# Mutations in a minibinder against a bacterial ribosomal protein S6 modification protein

Target, ribosomal protein S6 modification protein (possibly a single domain): MHLTAQKRLSQIGWYEWVSLPQLGLPAILAKIDTGAKTSALHAYRIETVEKKGATFVSFSLHPERHSIKSVDCEAELFDRRVVMDSGGHVEERYVIKTLLVLGEQTWPIEVTLTNRDTMSFRMLLGRTALRNRFIINPAKQCLMGKNKKKRQS

Starting 85-residue minibinder: MEFISAQEFILYDEDDDDYYRYFVLKFRDDNGENIYFVIRFSESEPHRAILSIFTDDDDFDYFTITFDDEEKEELLRFLFRLLRR

In the starting complex, binder strand 5 paired with the target's N-terminal segment through backbone hydrogen bonds to His2, Thr4 and Gln6. Strands 2 to 4 covered target residues from Leu99 to Pro108, while strand 1 reached target Pro21, Pro26 and the lysine-rich tail. All structures were modeled, and every statement about binding is a prediction from the modeled interface, not a measurement.

Each design was built on, and compared with, the best so far, called the reference. Mutations refer to the binder.

## 1. F54E

F54E made binding less likely, by the model. In binder strand 4, Phe54 had rested against target Leu99, Trp107 and Pro108. The variant could not be placed reliably, but a carboxylate probably suited this nonpolar patch poorly.

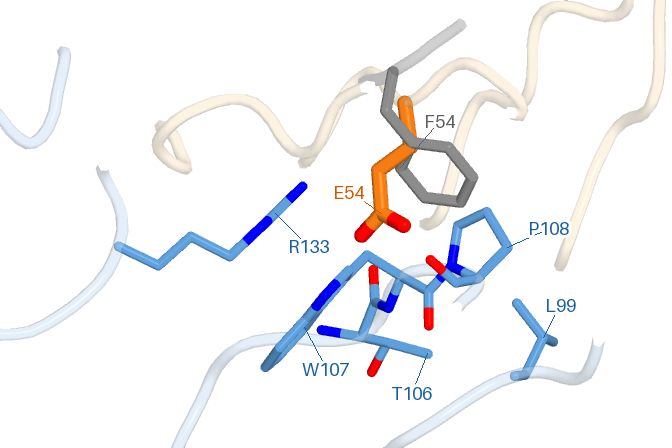
F54E, overlaid on the earlier design's pose, is shown near target Leu99, Trp107 and Pro108, with the old side chain gray, the new one orange and target residues blue. Here and below, any dashes link polar atoms that lie close in one sampled model; the description keeps to bonds found in a majority of the models.

## 2. F63S

With F63S, the predicted likelihood of binding fell. Phe63, in binder strand 5, had covered target Leu3, Thr4 and Ala5. The variant's pose was uncertain; small, polar serine presumably could not replace the ring's surface.

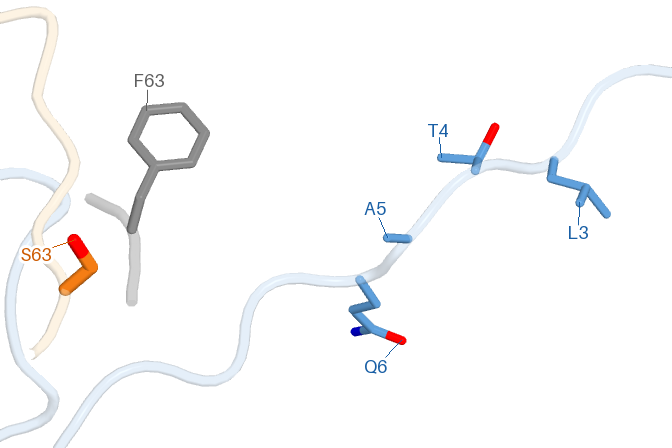
F63S is shown with target Leu3, Thr4 and Ala5.

## 3. I10M and R40G

The design combining I10M and R40G was less likely to bind, by the model. Binder Ile10 (strand 1) had met target Arg151 through packing and a backbone hydrogen bond, and binder Arg40 (strand 3) had formed a salt bridge with target Glu104. Glycine cannot make that bridge, but no dependable pose emerged and neither mutation could be blamed individually.

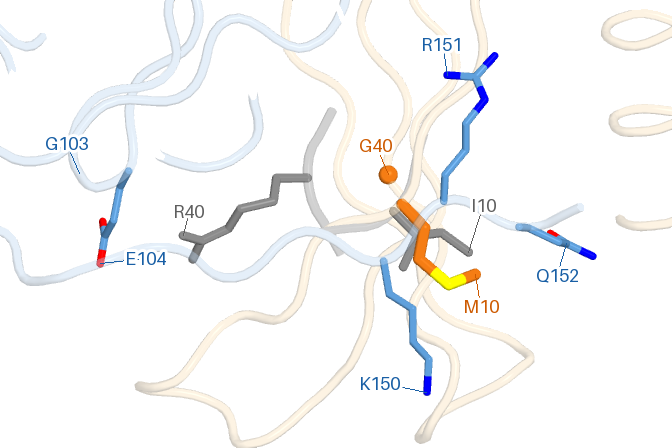
I10M and R40G are shown with target Glu104 and Arg151.

## 4. F60Q

The model rated F60Q less likely to bind. Binder Phe60, in strand 5, had lain against target Asn132 and Arg133. Glutamine lacks the flat aromatic face that can suit amide and guanidinium groups, although the variant's pose was too uncertain to confirm this explanation.

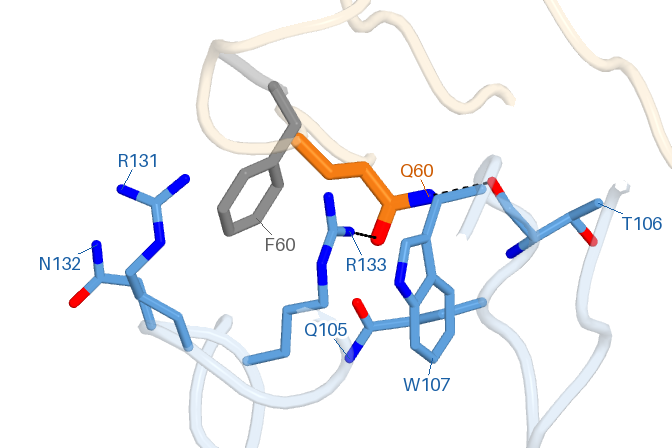
F60Q is shown with target Arg131, Asn132 and Arg133.

## 5. S52Q

S52Q was more likely to bind, by the model, and became the reference. Binder Ser52, in strand 4, had only grazed target Glu104, Gln105 and Thr106. The longer glutamine lay against target Gln105 and hydrogen-bonded to the Thr106 backbone. This apparently outweighed the loss of a salt bridge between binder Arg48 and target Glu104, though contacts with the target's tail also shifted.

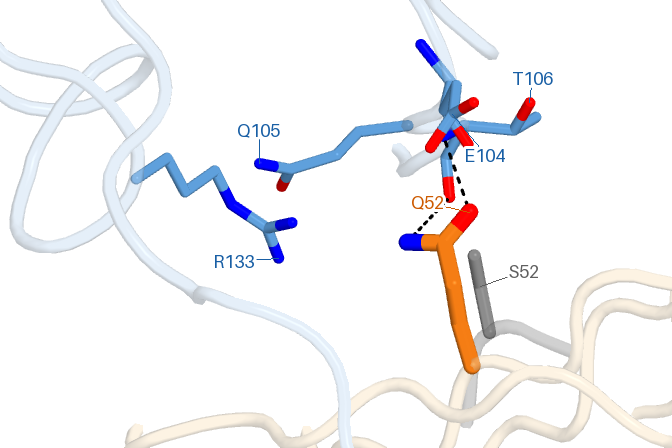
S52Q is shown with target Glu104, Gln105 and Thr106.

## 6. F9Y

F9Y left the design far less likely to bind, by the model. Phe9, in binder strand 1, had contacted target Pro21 and Val101. Tyrosine adds only a hydroxyl, and without a trustworthy pose the size of the drop went unexplained.

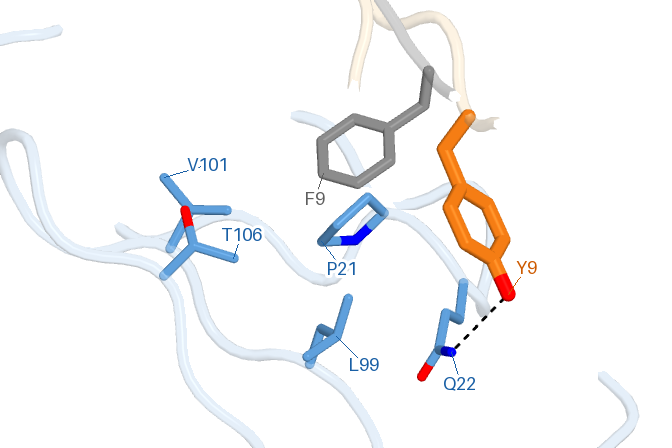
F9Y is shown with target Pro21, Gln22 and Val101.

## 7. D16G and Y62I

Together, D16G and Y62I raised the predicted likelihood of binding, and both were carried forward. In a binder loop, Asp16 had made no persistent contact, while glycine brushed target Lys148. In strand 5, Ile62 kept tyrosine's backbone bond and packing with target Gln6 and added contact with target Gln105. Isoleucine favors strands and glycine eases turns, so either might have contributed.

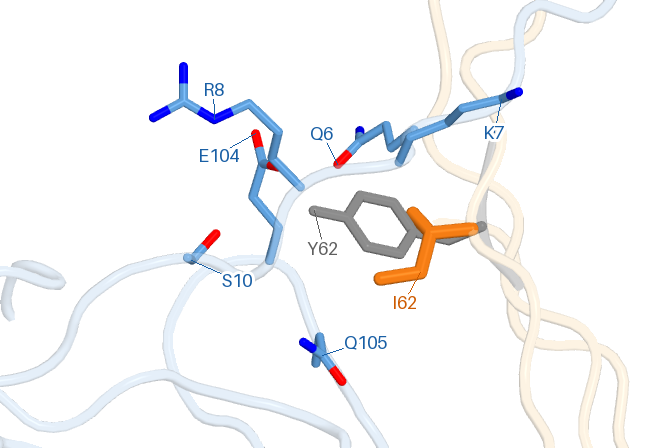
Y62I is shown with target Gln6 and Gln105.

## 8. T66S

T66S left the prediction essentially unchanged and was not kept. Both threonine and serine, in binder strand 5, bonded backbone to backbone with target His2, suggesting that the methyl group mattered little.

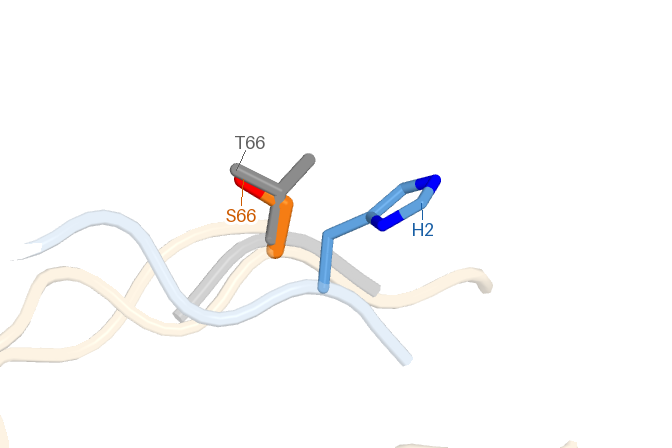
T66S is shown with target His2.

## 9. L75M

By the model, L75M was about as likely to bind as the reference, which stayed in place. In the binder helix, Leu75 had scarcely reached target Met1. Methionine made fuller contact, but binder Phe67 lost its own contact with that residue, so the changes may have canceled.

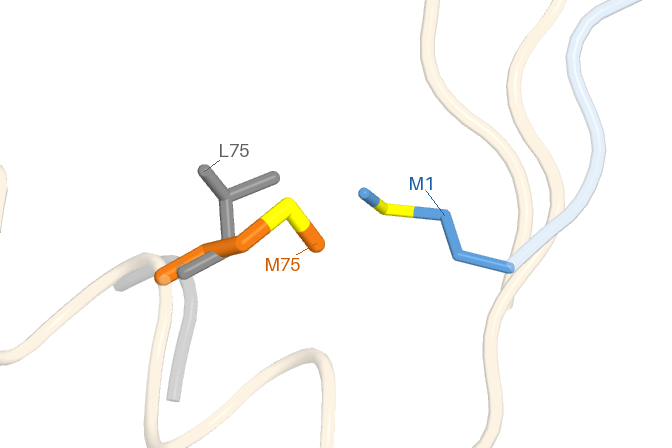
L75M is shown with target Met1.

## 10. I65K

Binding became far less likely with I65K, according to the model. Ile65, in binder strand 5, had nestled against target Met1 and Leu3, whereas lysine found no stable partner. Replacing this hydrophobic contact with a charge was the likely cause, although contacts with the target's tail also rearranged.

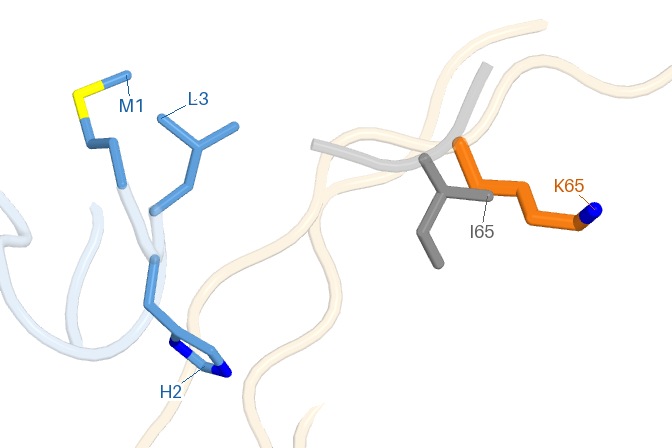
I65K is shown with target Met1, His2 and Leu3.

## 11. Q52N

Q52N was far more likely to bind, by the model, and became the reference. Binder Gln52 had hydrogen-bonded to the backbone of target Thr106. Asparagine, one methylene shorter, bonded to the backbones of both Glu104 and Thr106 and lay against Gln105 and Thr106. The salt bridge from binder Arg48 to target Glu104 also returned. Asparagine thus seemed to fit where serine reached too little and glutamine was longer than ideal.

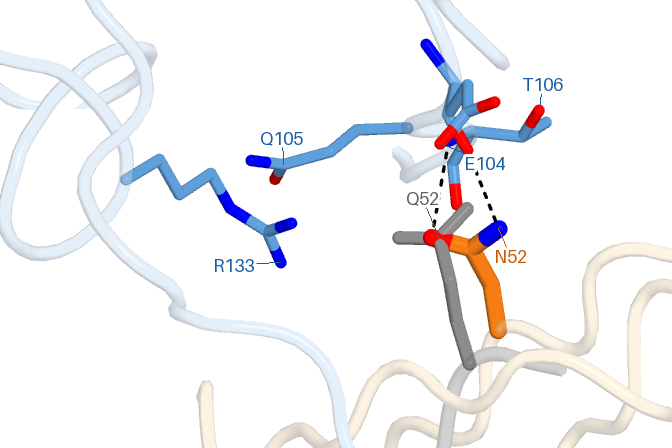
Q52N is shown with target Glu104, Gln105 and Thr106.

## 12. Y22F

The model saw little difference with Y22F, and the reference stood. In binder strand 2, Tyr22 had contacted target Val101; phenylalanine kept this contact and added target Pro21, while binder Phe9 and Leu11 lost touch with Val101. The hydroxyl appeared dispensable.

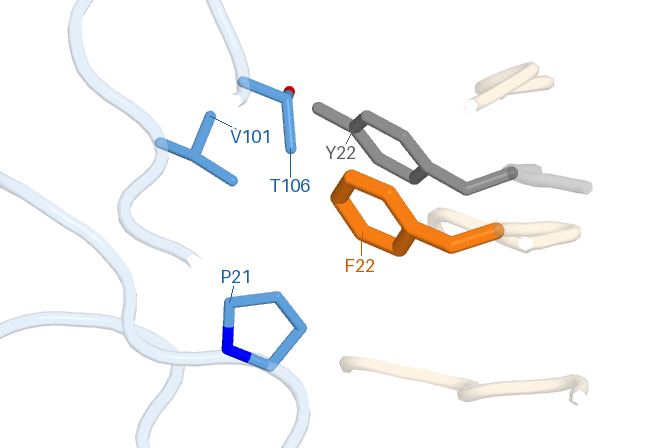
Y22F is shown with target Pro21 and Val101.

## 13. T66D

T66D made binding neither clearly more nor less likely, by the model, and was set aside. Aspartate preserved the binder's backbone bond to target His2. As with serine, this suggested that the position worked through its main chain.

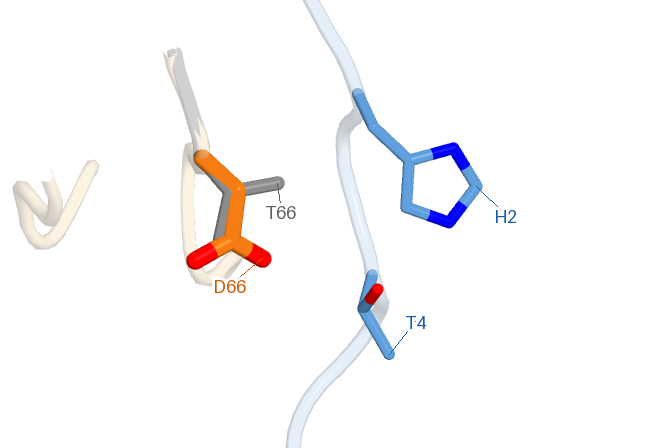
T66D is shown with target His2 and Thr4.

## 14. T64L

T64L was less likely to bind, by the model. Leucine kept binder strand 5 paired with target Thr4 but exchanged threonine's hydrogen bond to target Gln6 for simple packing. The salt bridge from binder Arg48 to target Glu104 also disappeared. The hydroxyl was probably a better partner for the glutamine amide.

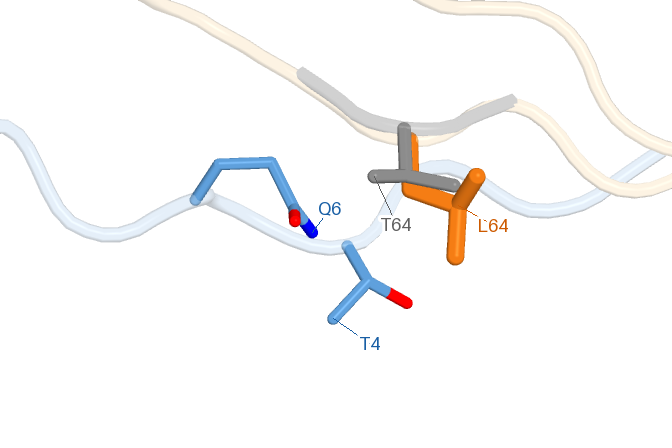
T64L is shown with target Thr4 and Gln6.

## 15. F9Y

On the current reference, F9Y made binding more likely, by the model, and was retained. Binder Phe9 had contacted target Pro21 and Val101; tyrosine contacted Pro21 and the more polar Gln22. Binder Leu11 also left target Val101 and gained Pro21, Gly24 and Leu25, which may have helped. The same mutation had fared far worse in design 6, before D16G, Y62I and Q52N, so its effect appeared to depend on context, for reasons the contacts did not reveal.

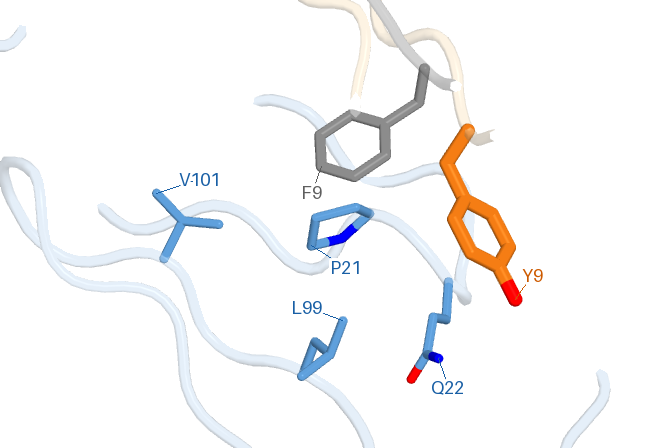
F9Y is shown with target Pro21, Gln22 and Val101.

## 16. Y22R

The model judged Y22R far less likely to bind. Binder Tyr22 now lay against target Pro21 and Val101. Arginine kept Val101 and hydrogen-bonded to target Thr106 but lost Pro21. Salt bridges from binder Glu14 and Asp15 to target Lys69 and Lys146 also vanished. Since phenylalanine had been tolerated, this nonpolar site seemed to prefer a ring to a positive charge.

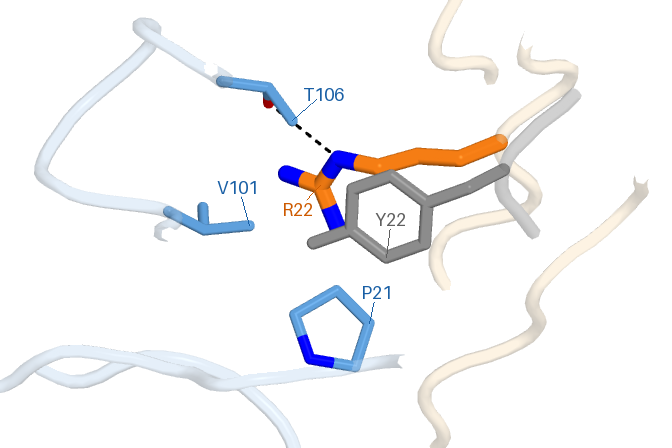
Y22R is shown with target Pro21, Val101 and Thr106.

## Final design and preferences of the target

Design 15 was the best overall. It carried F9Y, D16G, S52N and Y62I, had a confidently modeled interface, and was predicted to be far more likely to bind than the starting design.

Final sequence: MEFISAQEYILYDEDGDDYYRYFVLKFRDDNGENIYFVIRFSESEPHRAILNIFTDDDDFDIFTITFDDEEKEELLRFLFRLLRR

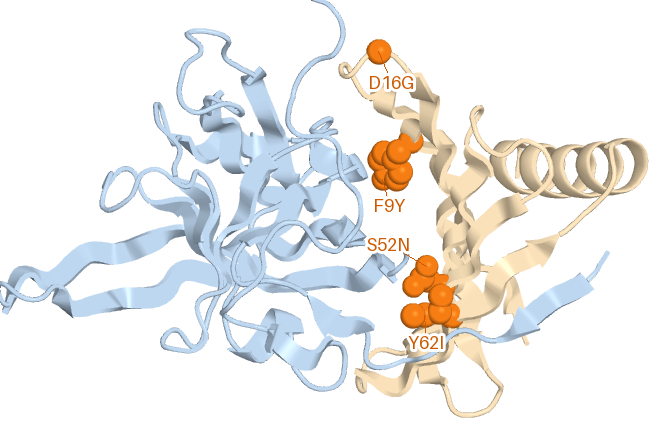
The final complex is shown with the target pale blue, the binder pale orange and side chains that differ from the start as orange spheres.

The predictions favored a binder strand paired with the target's N-terminus, with hydrophobic Phe63 and Ile65 covering target Met1, Leu3 and Ala5, and Thr64 hydrogen-bonding to target Gln6. Binder position 66 tolerated all the small side chains tried. Aromatic rings were favored at binder positions 22, 54 and 60, facing target Pro21 and Val101, Trp107 and Pro108, and Asn132 and Arg133, respectively.

At binder position 52, the model preferred a short amide bonding to the target backbone at Glu104 and Thr106, with binder Arg40 and Arg48 pairing with that glutamate. Tyr9 was favored only in the later background, and Gly16 and Ile62 were supported only as a pair. The predictions argued against charged or polar replacements at binder positions 22, 54, 60, 63 and 65, and against trading the hydroxyl at position 64 for nonpolar bulk.